Improving a nanobody against a mycothiol maleylpyruvate isomerase-like protein

The target is a mycothiol maleylpyruvate isomerase-like protein from Micromonosporaceae, possibly a single domain of it. Its binding site is mostly helical, with adjoining loops, and mixes charged and hydrophobic side chains. All structures and binding outcomes here are computed predictions, and none comes from an assay.

Target sequence: MPAEDFRAAVQRLLAQVGHWETGRWSALATGTPGTRGDLVHALVQRLADLAADAESRPRRPVPREPDTTLPDQLRVMTGDLLAADAPTAALDRATADILDTRRHL

Starting nanobody, 124 residues: QVQLQESGGGLVQPGGSLRLSCAASGRTFSNYYMGWFRQAPGKGREFVASILWDGLLTDYTDSVKGRFTISRDNAKNTMYLQMNNLKPEDTATYYCARLRSRRYGREVESVKHWGQGTQVTVSS

A model of the two together, with the target as the first chain:
């Protein structure tokens, strides 16, 4: 079930990063350029874009806030995607993006 | 399609408590951003509370903070509103609502599907 898989992926990501302090966010990502914070902010942007598409709205840049806000941003963007009745293709893409991001944390 | 049915309304004295339930039909309740609105006689519907799909992000109108608690049980497809220390100004028809995304705010335009409503009367 795509929505069930997506919710599970979101919960696992938030369990992993939800308590991170600034220092853990500033560490370099594994196997890809940039910090862990850079990588998760890029994920937030991709999730926001999918949510905007599901609502038939223009994509917009998500402002970069301190990295300790990233778990809350993730919660909001994934919630928006679910609330918009996003198609299964969008939920599958979002799930893949979450799993891919986690491989590099 | 979701269908929403409220229960638990009634007549209660000031200071009393009631618990409202909203039963949802369909398989997608666990995805939904949900909320409660209310309508006092002669007034429009106003936001009371909302809750994210996982239950971890909630919002309340100022007049009910500390007295009302929204919660949900996704396994039972049910949302709840626990109302404590009820006051005469809480008298209204209470509506369960399935909400659009969070960008629509607290306005009635945020509601995609309404329940039938349940009456809460707080009177001596």
């Amino acid at each position: 079930m795509p929505a069930e898989d997506f919710r599970a992926a979101v919960q696992r990501l938030l369990a992993q990063v939800g308590h991170w302090e600034t220092g853990r966010w500033s560490a370099l990502a594994t196997g890809t350029p940039g910090t862990r914070g850079d990588l998760v902010h890029a994920l937030v942007q991709r999730l926001a874009d999918l949510a905007a598409d599901a609502e038939s709205r223009p994509r917009r840049p998500v402002p970069r806030e301190p990295d300790t806000t990233l778990p809350d941003q993730l919660r909001v963007m994934t919630g928006d995607l679910l609330a918009a009745d996003a198609p299964t293709a969008a939920l599958d893409r979002a799930t893949a993006d979450i799993l891919d991001t986690r491989r590099h944390l | 399609q979701v269908q929403l049915q409220e229960s638990g309304g009634g007549l209660v004295q000031p200071g009393g408590s009631l618990r409202l339930s909203c039963a949802a039909s369909g398989r997608t309740f666990s995805n939904y951003y949900m909320g409660w609105f209310r309508q006092a006689p002669g007034k429009g519907r106003e936001f009371v509370a909302s809750i994210l799909w996982d239950g971890l992000l909630t919002d309340y109108t100022d007049s009910v903070k500390g007295r009302f608690t929204i919660s949900r049980d996704n396994a039972k497809n049910t949302m709840y509103l626990q109302m404590n220390n009820l006051k005469p100004e809480d008298t209204a028809t209470y509506y369960c609502a399935r909400l659009r995304s969070r960008r629509y705010g607290r306005e009635v335009e945020s509601v995609k599907h309404w329940g039938q409503g349940t009456q809460v009367t707080v009177s001596s």

Numbering runs sequentially along each chain rather than by an antibody scheme. Each candidate mutates the reference, the best nanobody so far, and is compared with it.

Candidate 1. In N31T/L56Y, the CDR1 asparagine being replaced hydrogen-bonds to target R7 and packs on target L82, while the CDR2 leucine grazes target R75. Following these mutations, the nanobody is predicted to bind more weakly, and the reference stands. Y56 packs on R75 and T31 keeps L82, but the bond to R7 disappears, as does one from binder R98 to the target's A83 backbone. These losses may outweigh the added packing.

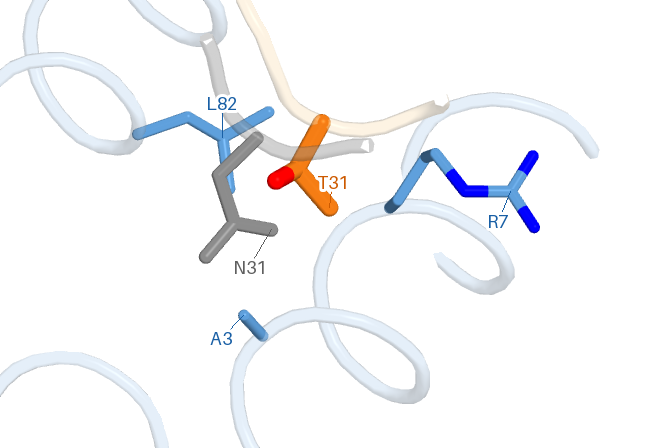
N31T beside target A3, R7 and L82, with the old side chain gray, the new one orange and target residues blue. Dashes in these pictures mark polar contacts in a single prediction; the text goes by what most predictions agree on, which may be fewer bonds.

Candidate 2. D54Y/S101K/K112N alters CDR2 and CDR3. D54 brushes target R75, S101 hydrogen-bonds to target E55 and packs on target D80, and K112 forms a salt bridge with target D85. Under these mutations, predicted affinity drops sharply, and they are discarded. No reliable binding pose emerges, so the cause cannot be traced to any one change.

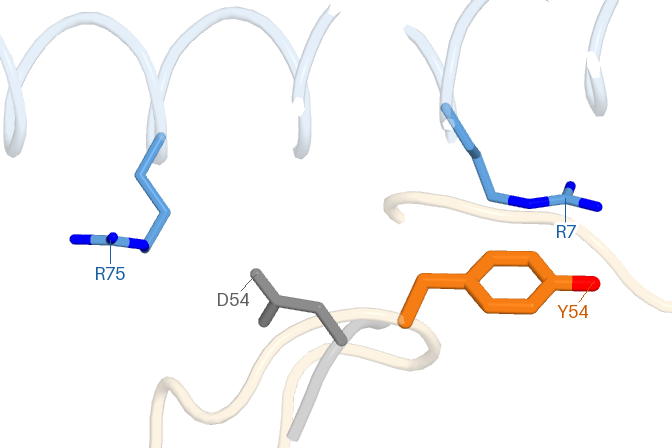
D54Y, laid onto the reference pose, near target R7 and R75.

Candidate 3. K112R exchanges the CDR3 lysine paired with target D85 for another basic residue. Should the nanobody carry it, affinity is expected to hold roughly steady, so the reference is unchanged. Arginine keeps the salt bridge and adds a hydrogen bond to the target's A83 backbone. The two side chains appear interchangeable here.

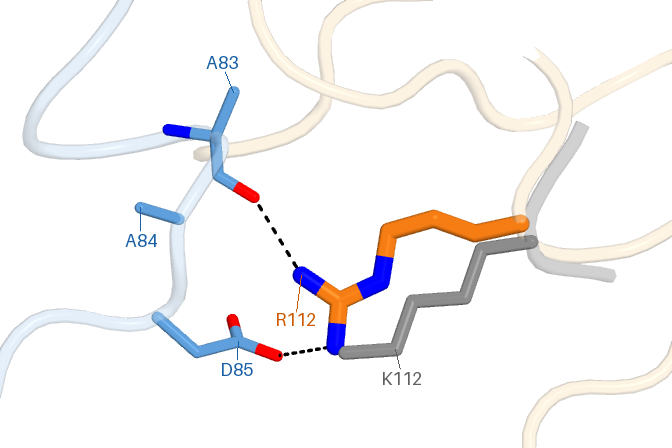
K112R near target A83, A84 and D85.

Candidate 4. L56G removes the CDR2 side chain that grazes target R75. Following this mutation, the nanobody is predicted to bind more strongly and becomes the reference. G56 also makes only marginal contact with R75, so the contacts do not explain the gain. Glycine's backbone freedom may suit the loop.

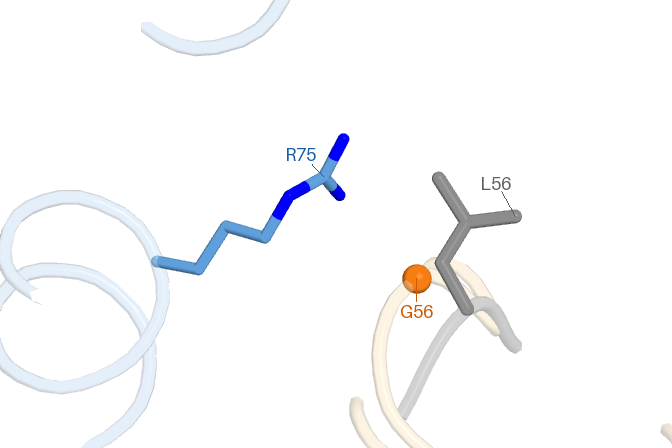
L56G near target R75.

Candidate 5. Y33F/R102Y/E107D spans CDR1 and CDR3. Y33 packs on target A83, R102 lies against target V76 and hydrogen-bonds through its backbone to target D80, and E107 has no persistent contact. Under these mutations, computed affinity goes up, and all three enter the reference. Y102 preserves the arginine's contacts, F33 only skims A83, and D107 remains unengaged. Binder R103 trades packing on target R57 for M77. An aromatic ring beside valine and less crowding of positive charges could both help, but no mutation is isolated.

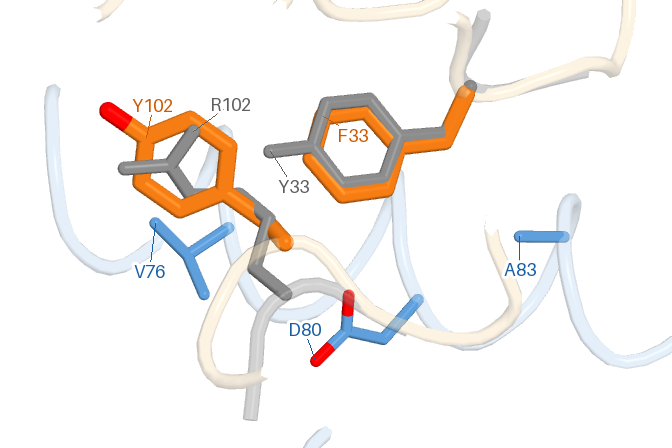
R102Y and Y33F with target V76, D80 and A83.

Candidate 6. N31W/R103L replaces the asparagine touching target R7 and L82, along with a CDR3 arginine that packs on target V76 and M77 and pairs with target D80. With this pair, predicted affinity falls steeply, and the reference stays. The model finds no dependable pose. Leucine cannot make the salt bridge, and tryptophan may be a poor substitute for the small amide; either could be responsible.

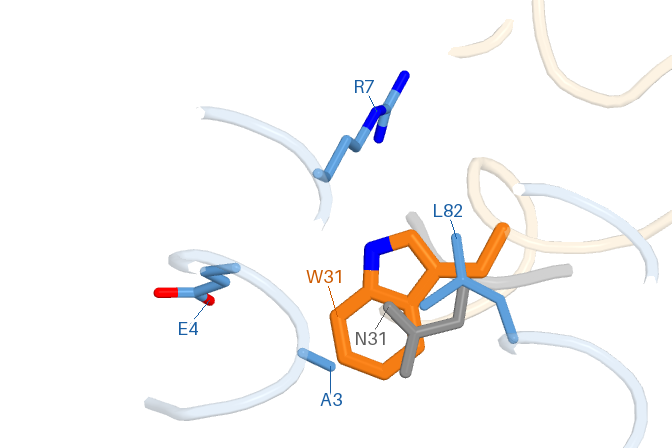
N31W near target A3, E4, R7 and L82.

Candidate 7. D54E lengthens an acidic CDR2 residue that now lightly touches target Q11. Following this mutation, modelled binding is much weaker, so D54 is retained. E54 forms a salt bridge with target R75, while binder R103 loses target M77. The contacts do not readily explain so large a loss, and a new ion pair evidently guarantees no gain.

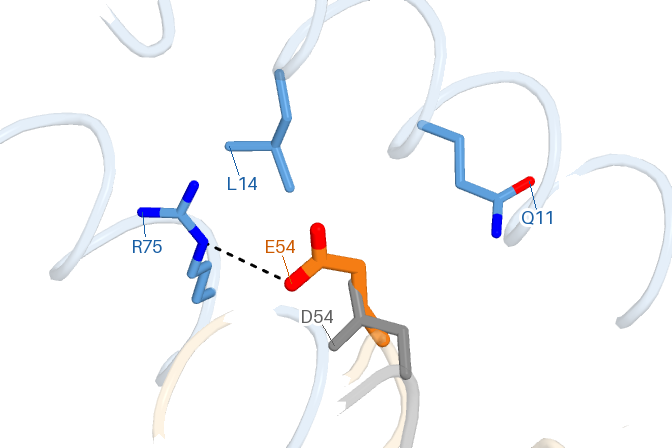
D54E among target Q11, L14 and R75.

Candidate 8. Y102L/R103F changes adjacent CDR3 residues that both pack on target V76 and bond to target D80, Y102 through its backbone and R103 through its charge. Under these mutations, predicted affinity goes down sharply, and neither is kept. No pose can be assigned with confidence. As in candidate 6, a hydrophobic residue replaces R103, suggesting that its charge matters, though neither candidate changes it alone.

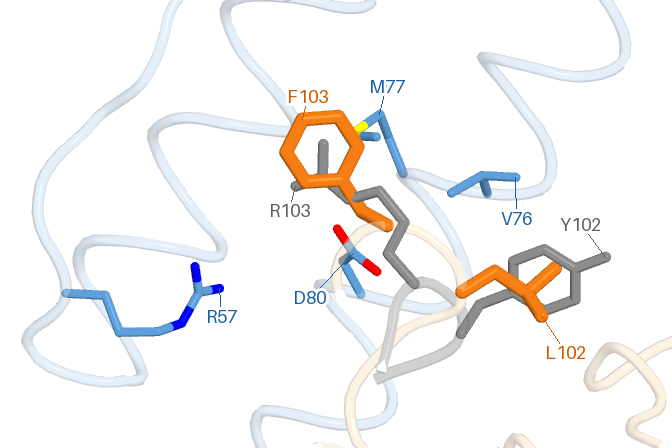
R103F and Y102L with target R57, V76, M77 and D80.

Candidate 9. N31Q/L52D/L99F touches every CDR. N31 contacts target R7 and L82, L52 packs on target R75, and L99 grazes target A83. Should the nanobody carry these mutations, affinity is expected to fall greatly, leaving the reference in place. The pose is uncertain. Although aspartate complements arginine in charge, it gives up leucine's nonpolar surface, one of several possible causes.

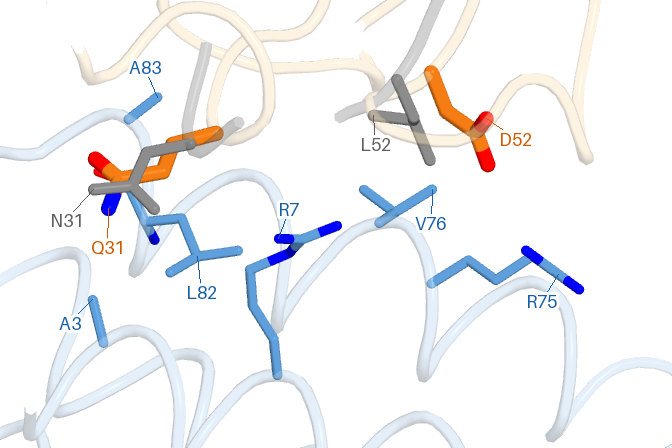
N31Q and L52D near target R7, R75, L82 and A83.

Candidate 10. Y104K replaces a CDR3 tyrosine that both hydrogen-bonds to and packs on target R57. Following this mutation, the nanobody is predicted to bind more weakly, and the tyrosine stays. K104 makes no lasting target contact, and binder R103 loses target M77. Lysine probably suits R57 poorly because it shares its charge and offers no ring to lie against.

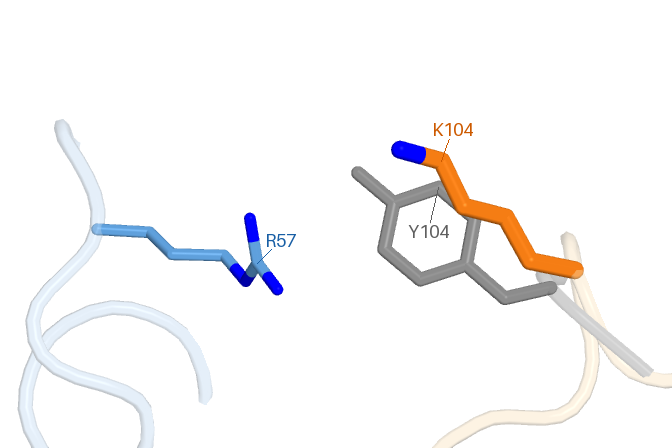
Y104K near target R57.

Candidate 11. G56R/R100K/Y104V alters G56, which skims target R75; R100 in CDR3, which skims target A83 and A84; and Y104, the partner of target R57. Under these mutations, computed affinity drops steeply, and the set is rejected. R56 packs against the like-charged R75, K100 brushes target E55 and A83, and V104 loses R57. Binder W53 shifts from target Q11 toward R75 and G79, and binder D54 pairs with R75. Repulsion and the missing tyrosine may both contribute.

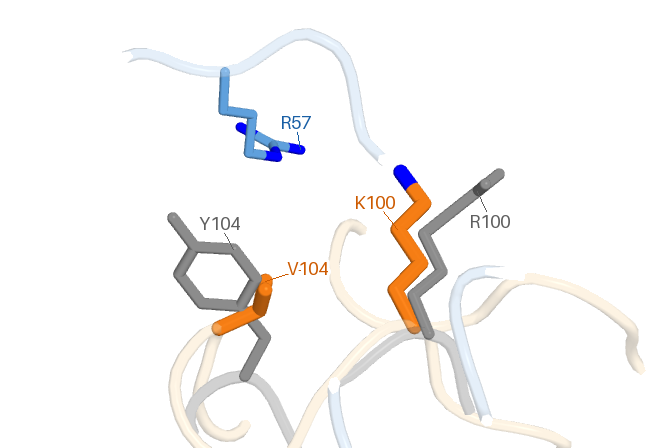
R100K and Y104V with target R57.

Candidate 12. N31G/R100N/Y104W changes the residues that meet target R7 and L82, graze target A83 and A84, and engage target R57, respectively. With these mutations, affinity is expected to fall a long way, and the reference holds. No convincing pose is found. Glycine cannot reproduce the side-chain bond to R7, but the other changes may matter as much.

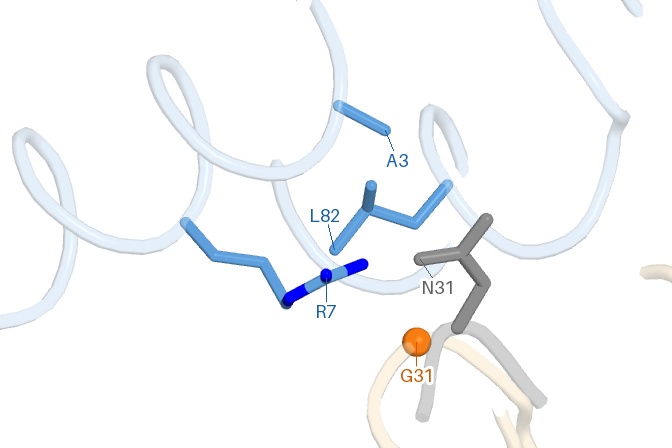
N31G near target A3, R7 and L82.

Candidate 13. W53L/K112R replaces the CDR2 tryptophan lying across target R7, Q11 and L82, and the lysine paired with target D85. Following these mutations, predicted binding is far weaker, and both are dropped. The nanobody has no well-defined pose. Because K112R alone makes little difference in candidate 3, W53L is the likely cause: leucine probably cannot cover the same surface as the broad indole ring.

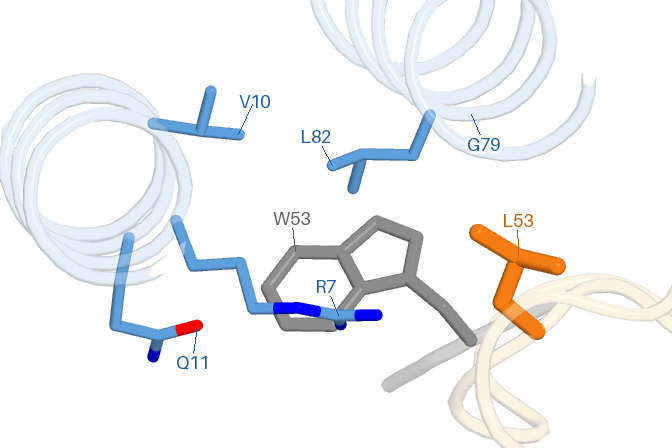
W53L among target R7, V10, Q11, G79 and L82.

Candidate 14. L57I moves the branch point of a CDR2 side chain that lightly touches target D72 and V76. Under this mutation, modelled affinity goes down, so leucine remains. I57 packs on target D72 and R75, and binder S30, L52 and D54 gain contacts, while binder R103 loses target M77. The contacts leave the decline unexplained, though branching nearer the backbone may strain the loop.

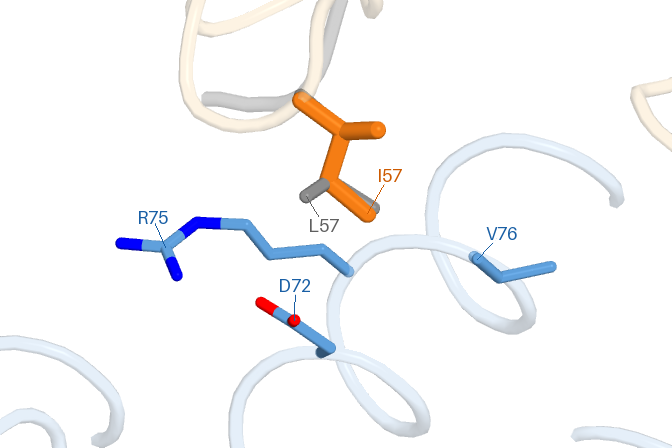
L57I beside target D72, R75 and V76.

Candidate 15. F33Y/L52S/W53F changes F33, which skims target A83; L52, which packs on target R75; and W53, which spans target R7, Q11 and L82. Should the nanobody carry them, affinity is expected to fall sharply, and the reference is kept. Y33 gains hydrogen bonds to target V76 and D80, and S52 still meets R75. F53, however, packs on target G79 and L82 and loses R7 and Q11. Together with candidate 13, this suggests that position 53 needs the larger ring.

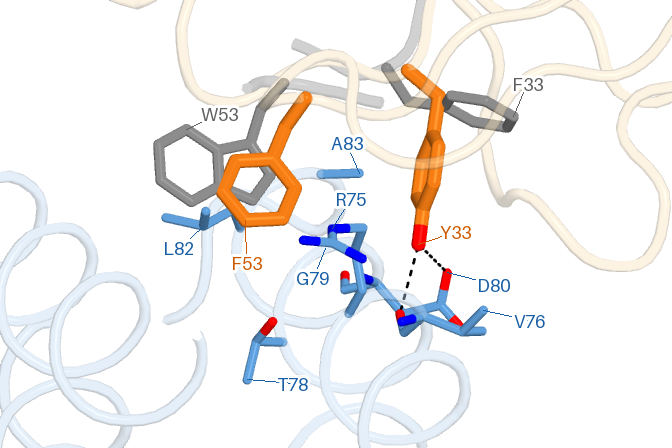
W53F and F33Y near target R75, V76, G79, D80, L82 and A83.

Candidate 16. L99I/S101R alters two CDR3 residues, L99 grazing target A83 and S101 packing on target D80. Following these mutations, the nanobody is predicted to bind more strongly and becomes the reference. I99 still only brushes A83. R101 forms a salt bridge with target E55 and packs on D80 and target R57, despite the latter's like charge. Binder Y32 gains a hydrogen bond and packing with target D85, while binder K112 loses D85 and R103 loses target M77. The E55 bridge plausibly helps, although neither mutation is tested alone.

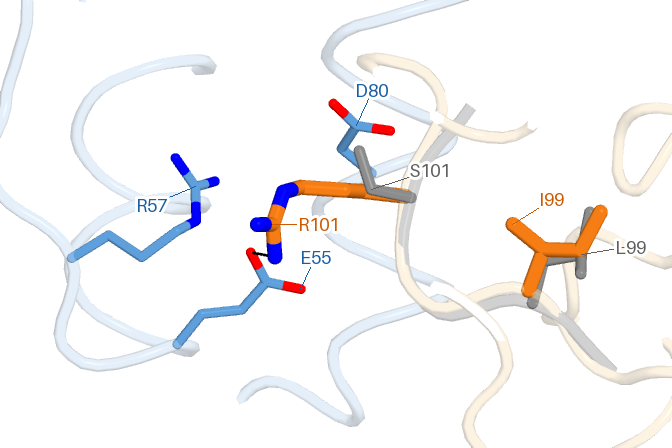
S101R and L99I with target E55, R57 and D80.

Candidate 17. R101I puts a branched hydrophobic residue in place of the arginine that pairs with target E55 and packs on target R57 and D80. Under this mutation, predicted affinity drops steeply, and R101 stays. No trustworthy pose remains. Both serine and arginine can bond to E55, whereas isoleucine cannot, so this acidic patch probably needs a polar partner.

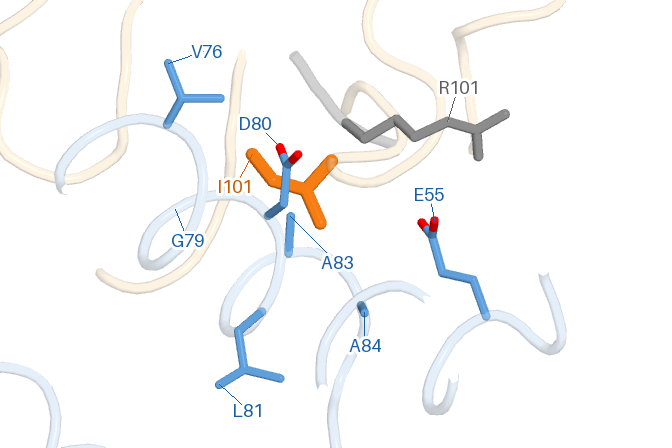
R101I, laid onto the reference pose, near target E55, V76, D80 and A83.

Candidate 18. N31F places an aromatic ring where asparagine hydrogen-bonds to target R7 and packs on target L82. With this mutation, affinity is expected to fall greatly, and N31 is retained. F31 packs on target A3, E4, R7 and L82 but makes no hydrogen bond. Binder W53 loses L82 and bonds to the target's R75 backbone, while binder Y32 and L57 lose packing on target D85 and R75, respectively. The ring seems to disturb its neighbours as well as sacrificing a specific bond.

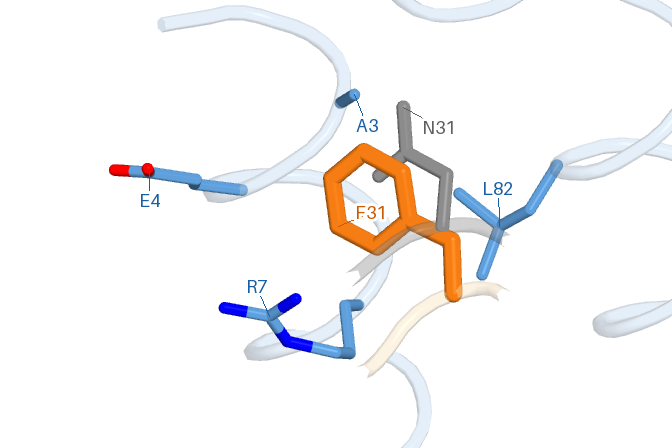
N31F beside target A3, E4, R7 and L82.

The best design overall is candidate 16, carrying Y33F/L56G/L99I/S101R/R102Y/E107D. It is predicted to bind far more strongly than the starting nanobody, and its interface is modelled with confidence.

Final sequence: QVQLQESGGGLVQPGGSLRLSCAASGRTFSNYFMGWFRQAPGKGREFVASILWDGGLTDYTDSVKGRFTISRDNAKNTMYLQMNNLKPEDTATYYCARIRRYRYGRDVESVKHWGQGTQVTVSS

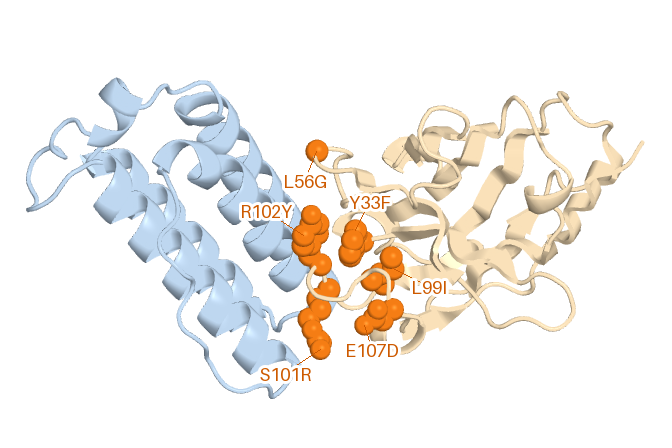
The final complex, with the target pale blue, the nanobody pale orange and side chains that differ from the start shown as orange spheres.

Against target R7, Q11 and L82, the predictions favor a small hydrogen-bonding amide at binder position 31 and a broad tryptophan ring at 53. Every candidate replacing either fares worse, although only N31F is tested alone. Around target R75, they favor leucines at binder positions 52 and 57, the short aspartate at 54 and glycine at 56.

The target's acidic residues call for polar and basic partners. Binder R101 pairs with target E55, and binder R98 and Y32 engage target D85, with R98 also bonding to the target's A83 backbone. Binder Y102 packs on target V76 and bonds through its backbone to target D80. The predictions also favor keeping binder R103 and Y104, though their earlier contacts are not evident in the final interface, where R103 lies near the like-charged target R60.

The changes to avoid are hydrophobic residues at binder position 101 and probably 103, bulk at 31, smaller side chains at 53 and lysine at 104. Extra contacts alone are a poor guide: a salt bridge from position 54 to target R75 appears repeatedly, yet only in candidates predicted to bind more weakly.